Student: What surface of the target, a DUF134 domain-containing protein, does this nanobody cover?

Tutor: A patch of helices and neighbouring loops, mixing charged and hydrophobic side chains with exposed backbone. The structures and outcomes we discuss are computed, so take them as plausible predictions that no measurement has confirmed.

Student: Here is the target: MAEPPEITVFKPVGVSMRHLRGVVIGLDGLEALRLVDAQGLSQEEAAQRMGVSRPTLCRILALARTQVAKALSQGFAIRIETDLPKVSHESSQIPT

And here is the starting nanobody: EVQLVESGGGLVQAGGSLRLSCVASGITISTHRMAWYRQPPGNERDWVATIAGSYTAYADSVKGRFTVSRDNAKNTLYLQMNSLEPEDTATYYCWDYDARIWGQGTLVTVSS

Here is the predicted structure of the unmutated complex.
Amino acid sequence: MAEPPEITVFKPVGVSMRHLRGVVIGLDGLEALRLVDAQGLSQEEAAQRMGVSRPTLCRILALARTQVAKALSQGFAIRIETDLPKVSHESSQIPT
Amino acid sequence: EVQLVESGGGLVQAGGSLRLSCVASGITISTHRMAWYRQPPGNERDWVATIAGSYTAYADSVKGRFTVSRDNAKNTLYLQMNSLEPEDTATYYCWDYDARIWGQGTLVTVSS
């Protein structure tokens, strides 16, 4: 992703966010959509830029495409995940 | 707090060399997918190079001239830039695909 997105939620007009169902697209998913579907790069080229294998890019892209299709066809909000990837919350403590 | 801080930019004559550094804190870069991007004046950020494990990849425009590397002991990502051309003038940013953060950038100006 060239810059963090300014818009993190897309929603149907006239529906309250409190009652609106949604899907989540991660930043890797958004980047894959941008490179492949908006810019027209091959999946291999996109994978190179993102530092993943082509099969991994394919899985990221497929999930993102599915989430967009669900949102559009079913009237769900689309949220862009902007938080840092979470490390497992296992009780790993830094020495005191 | 996770931070990436670039340095090493400056003014250099065409044909010259620079080495950029990106010092990371709050993460361990040896296990992350890291990249360099650049933003020429008035343009969008363009991908330059990626390093992930032993894998490296380069944009066609820099292949053979630029080398991405890292020093795990210093938690630092490098970009060695050789045979610089005026078209390489840009602000250079490091990017962490796993932590999803940018550095603040370092300006490289290549004069003809």

How do they meet?

Tutor: We number sequentially along each chain, without an antibody numbering scheme. The binder's Arg33, in CDR1, forms a salt bridge with the target's Asp28. From CDR2, Thr50 hydrogen-bonds to the backbone of target Arg49, while Ala52 and Tyr55 rest against target Gly51. In CDR3, Tyr97 lies on target Arg49 and Met50, and Arg100 reaches target Leu27 and Asp28. Framework residues Trp47 and Trp102 touch target Arg49 and Ala2, respectively. Every swap is in the binder, and each step is compared with the current lead, the best design so far.

Student: What does Thr50Ser/Tyr55Lys/Ala57Ile/Asp98Tyr do?

Tutor: Predicted affinity is much lower. The variant has no reliable placement, so its new contacts are unknown. The swaps alter Thr50's bond partner for the target's Arg49 backbone, remove the ring against target Gly51, and add bulk near target Gln48 and Pro85. We cannot single out a cause.

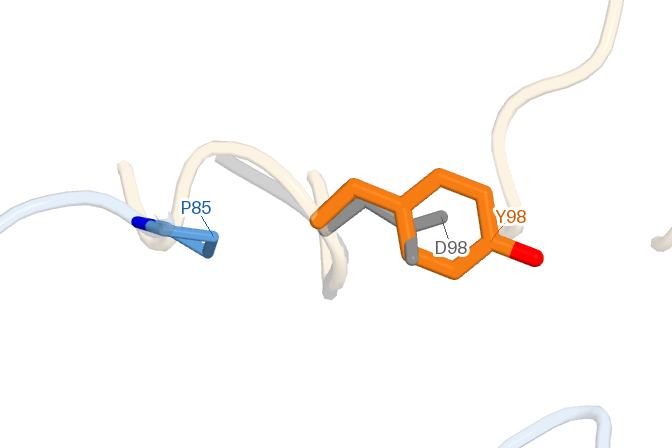
Asp98Tyr overlaid on the earlier pose near target Pro85, with the old side chain gray, the new one orange and target residues blue. Throughout, dashed lines are the polar contacts of just the one model drawn; the text counts only contacts that most of the models share.

Student: And Arg33Lys/Tyr97Phe?

Tutor: That scores below the current lead, with an uncertain pose. Arg33 pairs with target Asp28 and also hydrogen-bonds to the target's Met50 backbone; lysine keeps the charge but may not manage both. Phenylalanine lacks the hydroxyl that Tyr97 can offer the target's Arg49 backbone. Either loss could matter.

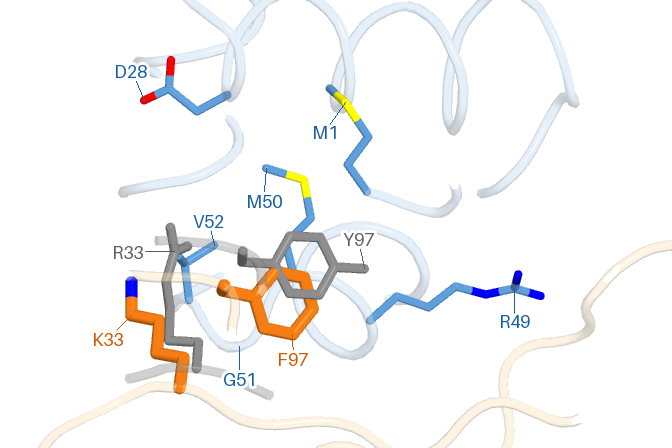
Arg33Lys/Tyr97Phe with target Asp28, Arg49, Met50 and Val52.

Student: What about Tyr97Asn/Asp98Trp/Ala99Phe/Arg100Gln, all in CDR3?

Tutor: It is predicted to be very harmful, and no convincing complex emerges. It removes the ring on target Arg49 and Met50 and the charge facing target Asp28. It also puts large aromatics where smaller residues only graze target Leu84 and Pro85.

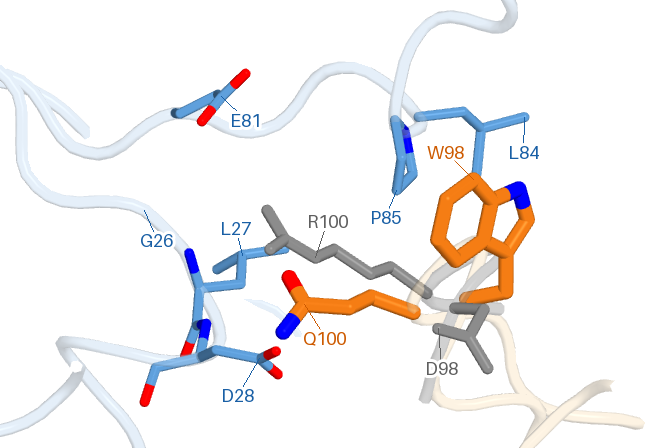
Asp98Trp and Arg100Gln overlaid on the earlier pose, with target Leu27, Asp28, Leu84 and Pro85.

Student: How does Asp98Ile fare alone?

Tutor: It is expected to hurt badly, leaving the pose unresolved. Asp98 only brushes target Pro85, so its contacts don't explain this. Perhaps a branched, hydrophobic residue disturbs the shape of CDR3.

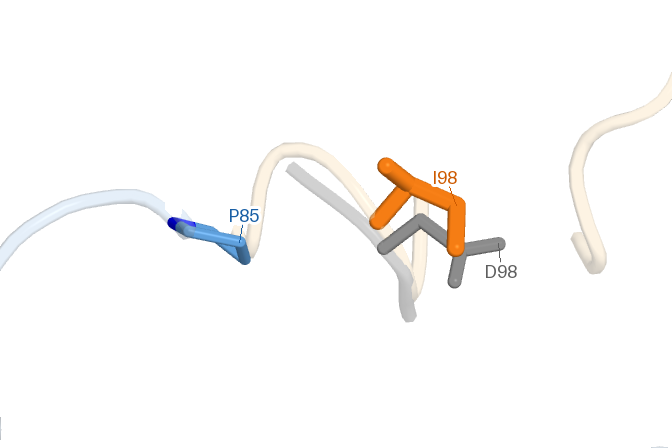
Asp98Ile overlaid on the earlier pose beside target Pro85.

Student: What happens with Tyr55Trp/Tyr97Asn?

Tutor: The pair scores far below the current lead and finds no dependable pose. Tryptophan enlarges the ring against target Gly51, while asparagine has much less surface than tyrosine to lay on target Arg49 and Met50. Tyr97Asn has now appeared in two large setbacks, though neither isolates it.

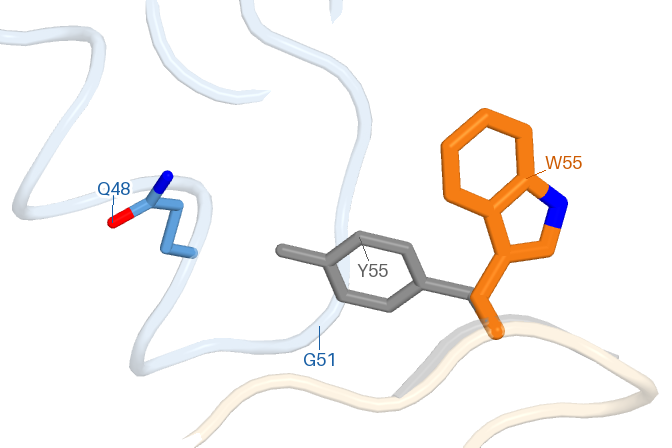
Tyr55Trp overlaid on the earlier pose near target Gln48 and Gly51.

Student: And Asp98His?

Tutor: Predicted affinity is lower, though the drop is smaller than with isoleucine. The placement is again doubtful. Both swaps remove a negative charge and a short side chain that suits turns, which may matter more than the faint touch on target Pro85.

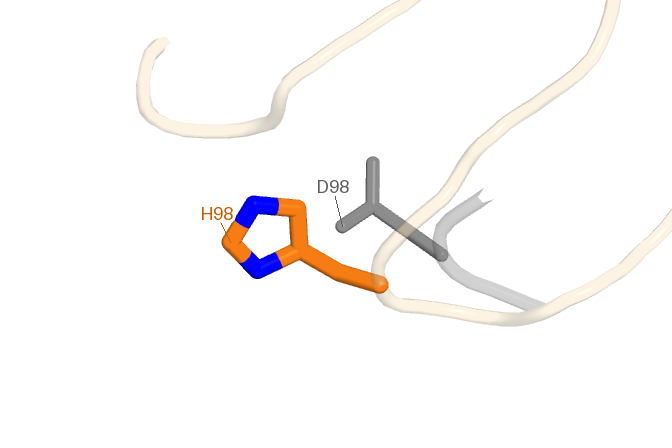
Asp98His, with no target residue close enough to be drawn.

Student: What does Tyr55Arg do in CDR2?

Tutor: It is predicted to be helpful, and becomes the current lead. The tyrosine lay against target Gly51, whereas the arginine lightly touches target Val52 and Ser53. The pose shifts, bringing binder Ala57 against target Gln48, and binder Arg100 now meets target Leu27 without its salt bridge. Arginine's own contacts are slight, so the gain may come from a flexible side chain letting the binder settle differently.

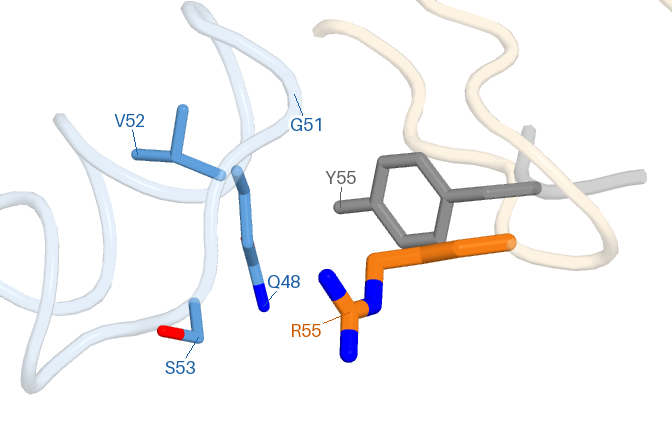
Tyr55Arg with target Gln48, Gly51, Val52 and Ser53.

Student: With Arg55 in place, how about Thr50Pro?

Tutor: That is expected to hurt a great deal, and the model cannot place it reliably. Thr50 both rests on target Arg49 and hydrogen-bonds to its backbone. Proline has no hydrogen bond donor and may also distort the binder's strand.

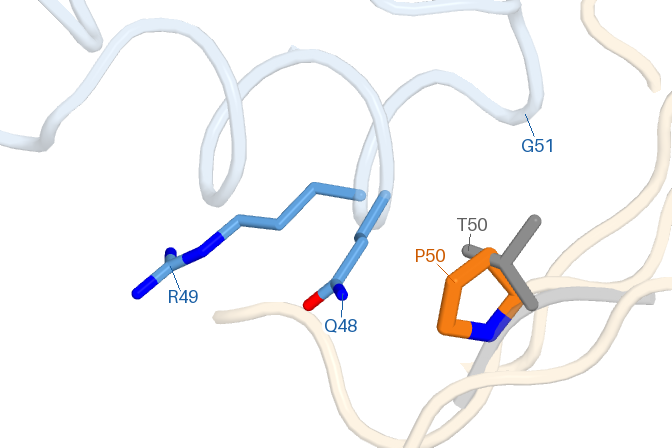
Thr50Pro overlaid on the earlier pose beside target Gln48, Arg49 and Gly51.

Student: And Arg33Phe?

Tutor: Predicted affinity is far lower, with no trustworthy pose. Arg33 lies along target Gly51 and Val52 while bonding to target Asp28 and the Met50 backbone. A phenyl ring could supply packing but neither polar interaction, which suggests that arginine's charged tip is important.

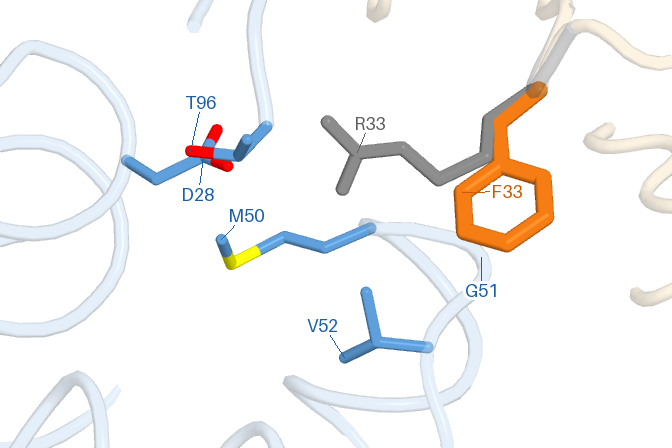
Arg33Phe overlaid on the earlier pose among target Asp28, Met50, Gly51 and Val52.

Student: What comes of Thr50Ser/Ala57Gly/Tyr97His/Arg100Gly?

Tutor: It scores far below the current lead, and its new contacts cannot be trusted. All four side chains shrink, where the originals touch target Arg49, Gln48, Met50 and Leu27. Too much packing may disappear at once, but that says little about any one swap.

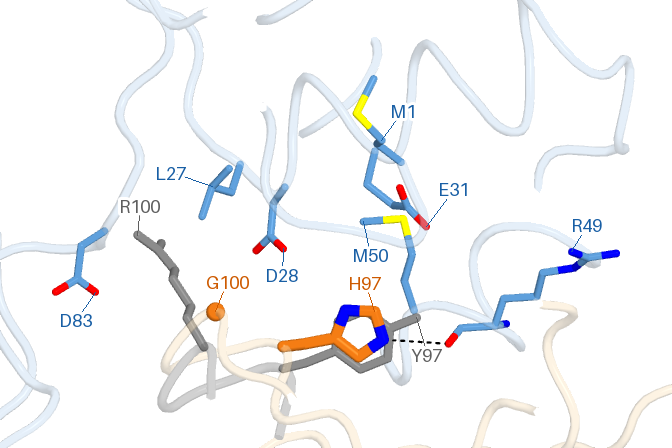
Tyr97His and Arg100Gly with target Leu27, Asp28, Glu31, Arg49 and Met50.

Student: What about Ala57Gly/Arg100Tyr?

Tutor: Predicted affinity is higher, and both swaps join the current lead. Arg100 only lay against target Leu27; Tyr100 keeps that contact, adds target Leu84 and hydrogen-bonds to the Leu27 backbone. Gly57 largely lets go of target Gln48, which binder Trp47 now touches. Binder Arg55 settles onto target Val52 and Ser53, while binder Trp102 leaves target Pro4. A ring against two leucines is an appealing explanation, but the glycine may contribute too.

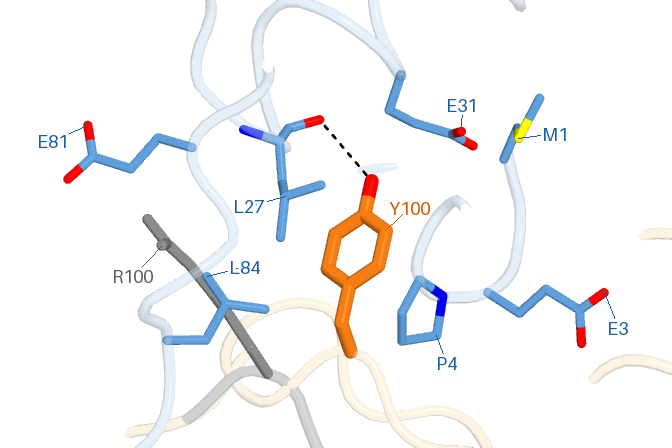
Arg100Tyr with target Leu27, Glu31 and Leu84.

Student: How does Thr50Tyr/Trp95Met do from there?

Tutor: It is predicted to be very harmful, with no settled pose. Tyrosine may be too large for the spot where Thr50 meets the target's Arg49 backbone. Methionine also replaces the CDR3 ring resting on target Ala2, so the cause remains unclear.

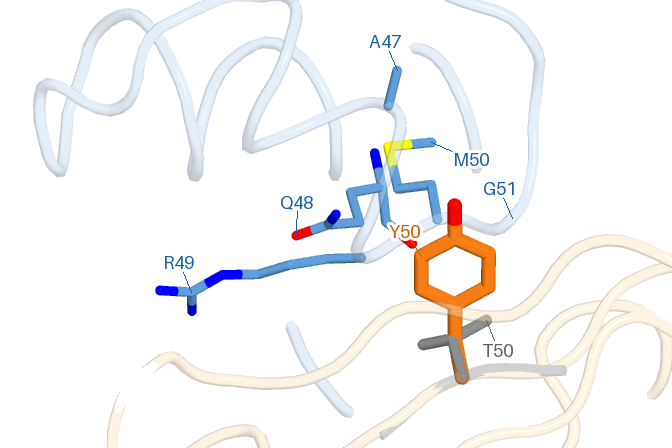
Thr50Tyr overlaid on the earlier pose near target Gln48, Arg49, Met50 and Gly51.

Student: And Trp95Asp?

Tutor: It is expected to hurt severely, and the placement becomes unreliable. Trp95 offers target Ala2 a nonpolar surface. Aspartate puts a negative charge there, near target Glu3, so repulsion or the cost of burying a charge could be responsible.

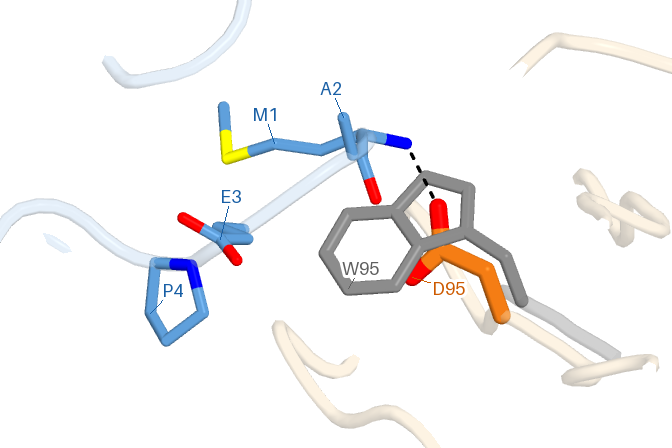
Trp95Asp with target Met1, Ala2, Glu3 and Pro4.

Student: What does Gly57Leu/Tyr100Val give?

Tutor: Much lower predicted affinity, and no clear pose. Valine lacks Tyr100's reach across target Leu27 and Leu84 and has no hydroxyl for hydrogen bonding. Leucine at binder position 57 might also crowd target Gln48, which glycine scarcely meets.

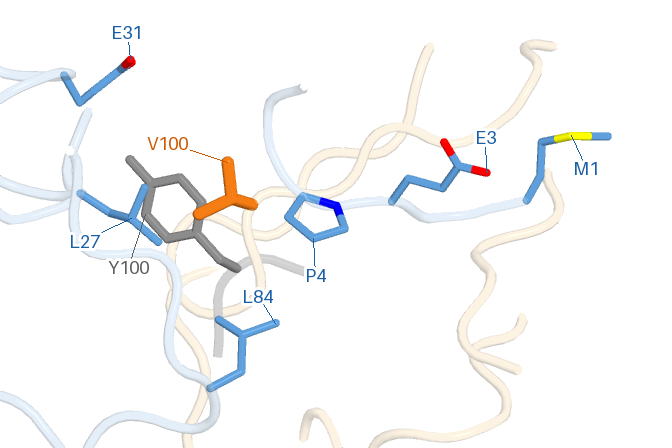
Tyr100Val with target Leu27, Glu31 and Leu84.

Student: And Arg33Leu/Tyr97His/Ala99Thr/Tyr100Leu?

Tutor: This variant scores far below the current lead and cannot be placed with confidence. It gives up the salt bridge to target Asp28, along with the tyrosines on target Arg49, Met50 and Leu27. Ala99 only skims target Leu84, and any effect of threonine there is hidden among the other swaps.

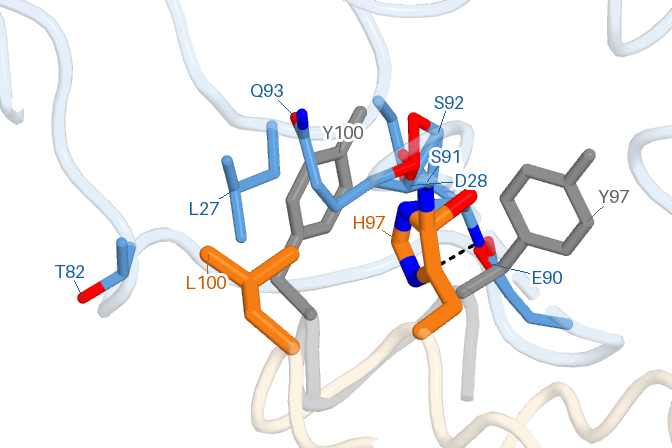
Tyr100Leu and Tyr97His with target Leu27, Asp28 and Thr82.

Student: What about Thr31Asp/Thr56Ile/Trp95Leu/Ala99Thr?

Tutor: The set is predicted to be helpful, and all four enter the current lead. Binder positions 31 and 56 have no lasting target contact before or after. Leu95 touches target Ala2 more lightly than tryptophan did, and Thr99 grazes target Pro85 instead of Leu84.

The clearer changes involve the binder's tyrosines. Tyr97 trades its hydrogen bond to the target's Arg49 backbone for one to target Glu31. Tyr100 now rests on target Leu27, Asp28 and Glu31, hydrogen-bonding to Asp28. The benefit may be an indirect adjustment of CDR3, and no single swap can take the credit.

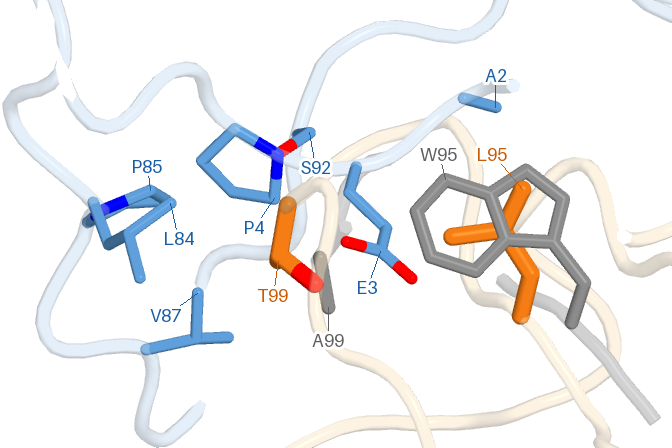
Trp95Leu and Ala99Thr with target Ala2, Glu3, Leu84 and Pro85.

Student: How does Ala52Glu/Gly57Thr/Asp98Gly/Tyr100Leu fare?

Tutor: Predicted affinity is far lower, and the pose is undetermined. Glutamate brings bulk and charge to Ala52's contact with target Gly51, and leucine cannot make Tyr100's hydrogen bond to target Asp28. Threonine adds size near target Gln48, while glycine may loosen CDR3. Any of these could contribute.

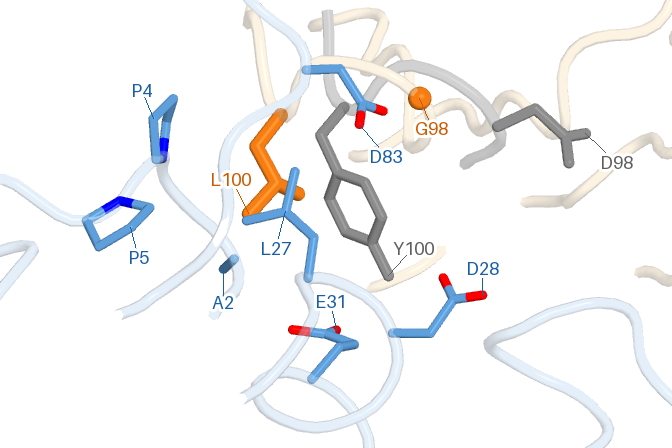
Tyr100Leu and Asp98Gly with target Leu27, Asp28, Glu31 and Asp83.

Student: And Asp98Arg?

Tutor: It scores below the current lead. Asp98 has no persistent target contact here, and arginine makes only a glancing one with target Asp83. The pose shifts, and binder Tyr97 leaves target Glu31 to bond with the Arg49 backbone again. As with isoleucine and histidine, this suggests that Asp98 matters indirectly, perhaps by positioning its neighbours.

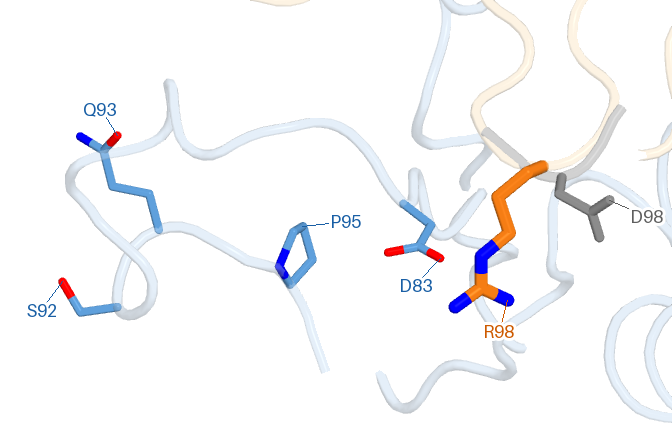
Asp98Arg with target Asp83, Ser92, Gln93 and Pro95.

Student: What does Ser30Phe/Asp31Phe/Thr50Phe/Arg55Tyr do?

Tutor: It is expected to hurt greatly, and no credible pose remains. The two CDR1 rings replace residues without regular target contacts. Phe50 cannot make threonine's side-chain hydrogen bond to the target's Arg49 backbone, and Tyr55 displaces the arginine on target Val52 and Ser53, reversing an earlier gain. Their separate effects are unknown.

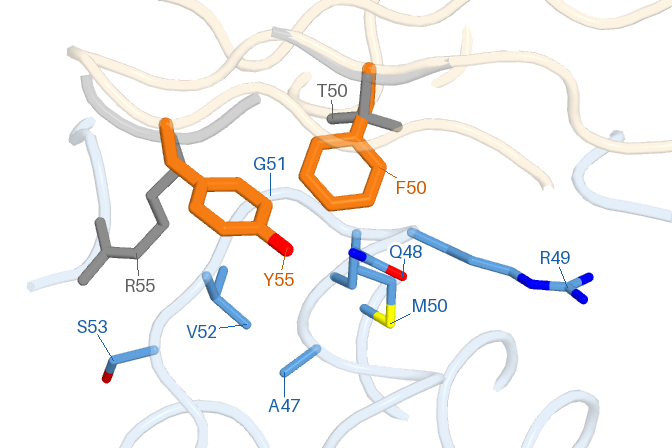
Thr50Phe and Arg55Tyr overlaid on the earlier pose along target Gln48 through Ser53.

Student: Which design comes out best overall?

Tutor: The one carrying Thr31Asp/Tyr55Arg/Thr56Ile/Ala57Gly/Trp95Leu/Ala99Thr/Arg100Tyr. It scores far above the start, although its predicted interface is only moderately certain.

Its sequence is: EVQLVESGGGLVQAGGSLRLSCVASGITISDHRMAWYRQPPGNERDWVATIAGSRIGYADSVKGRFTVSRDNAKNTLYLQMNSLEPEDTATYYCLDYDTYIWGQGTLVTVSS

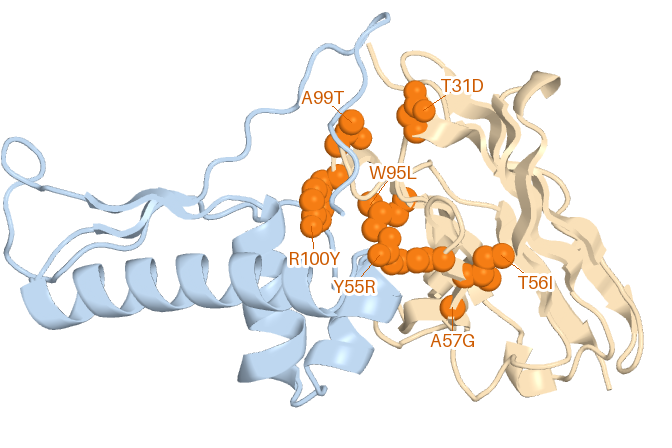
The final complex, with the target pale blue, the binder pale orange and side chains that differ from the start as orange spheres.

Student: So what does this target want from a binder?

Tutor: The predictions favor a binder that engages the acidic Asp28 and Glu31 together with the target's stretch from Gln48 to Ser53. Binder Arg33 links these regions through a salt bridge and a backbone hydrogen bond. Tyrosines at binder positions 97 and 100 combine packing with hydrogen bonds to the two acids, though neither position was varied alone.

In CDR2, they favor small, polar Thr50 against the target's Arg49 backbone and long, flexible Arg55 along target Val52 and Ser53. The best design also keeps binder positions 52 and 57 small. Its framework helps cover the site, with Trp47 on target Gln48 and Arg49, Trp102 on target Ala2 and Glu3, and Arg45 forming a salt bridge with that Glu3.

The predictions argue against phenylalanine at binder position 33, proline at 50 and aspartate at 95. Less directly, they discourage rings at 50 and smaller replacements for either tyrosine. They also favor keeping Asp98, since every substitute tried alone lowers predicted affinity even though the aspartate hardly meets the target.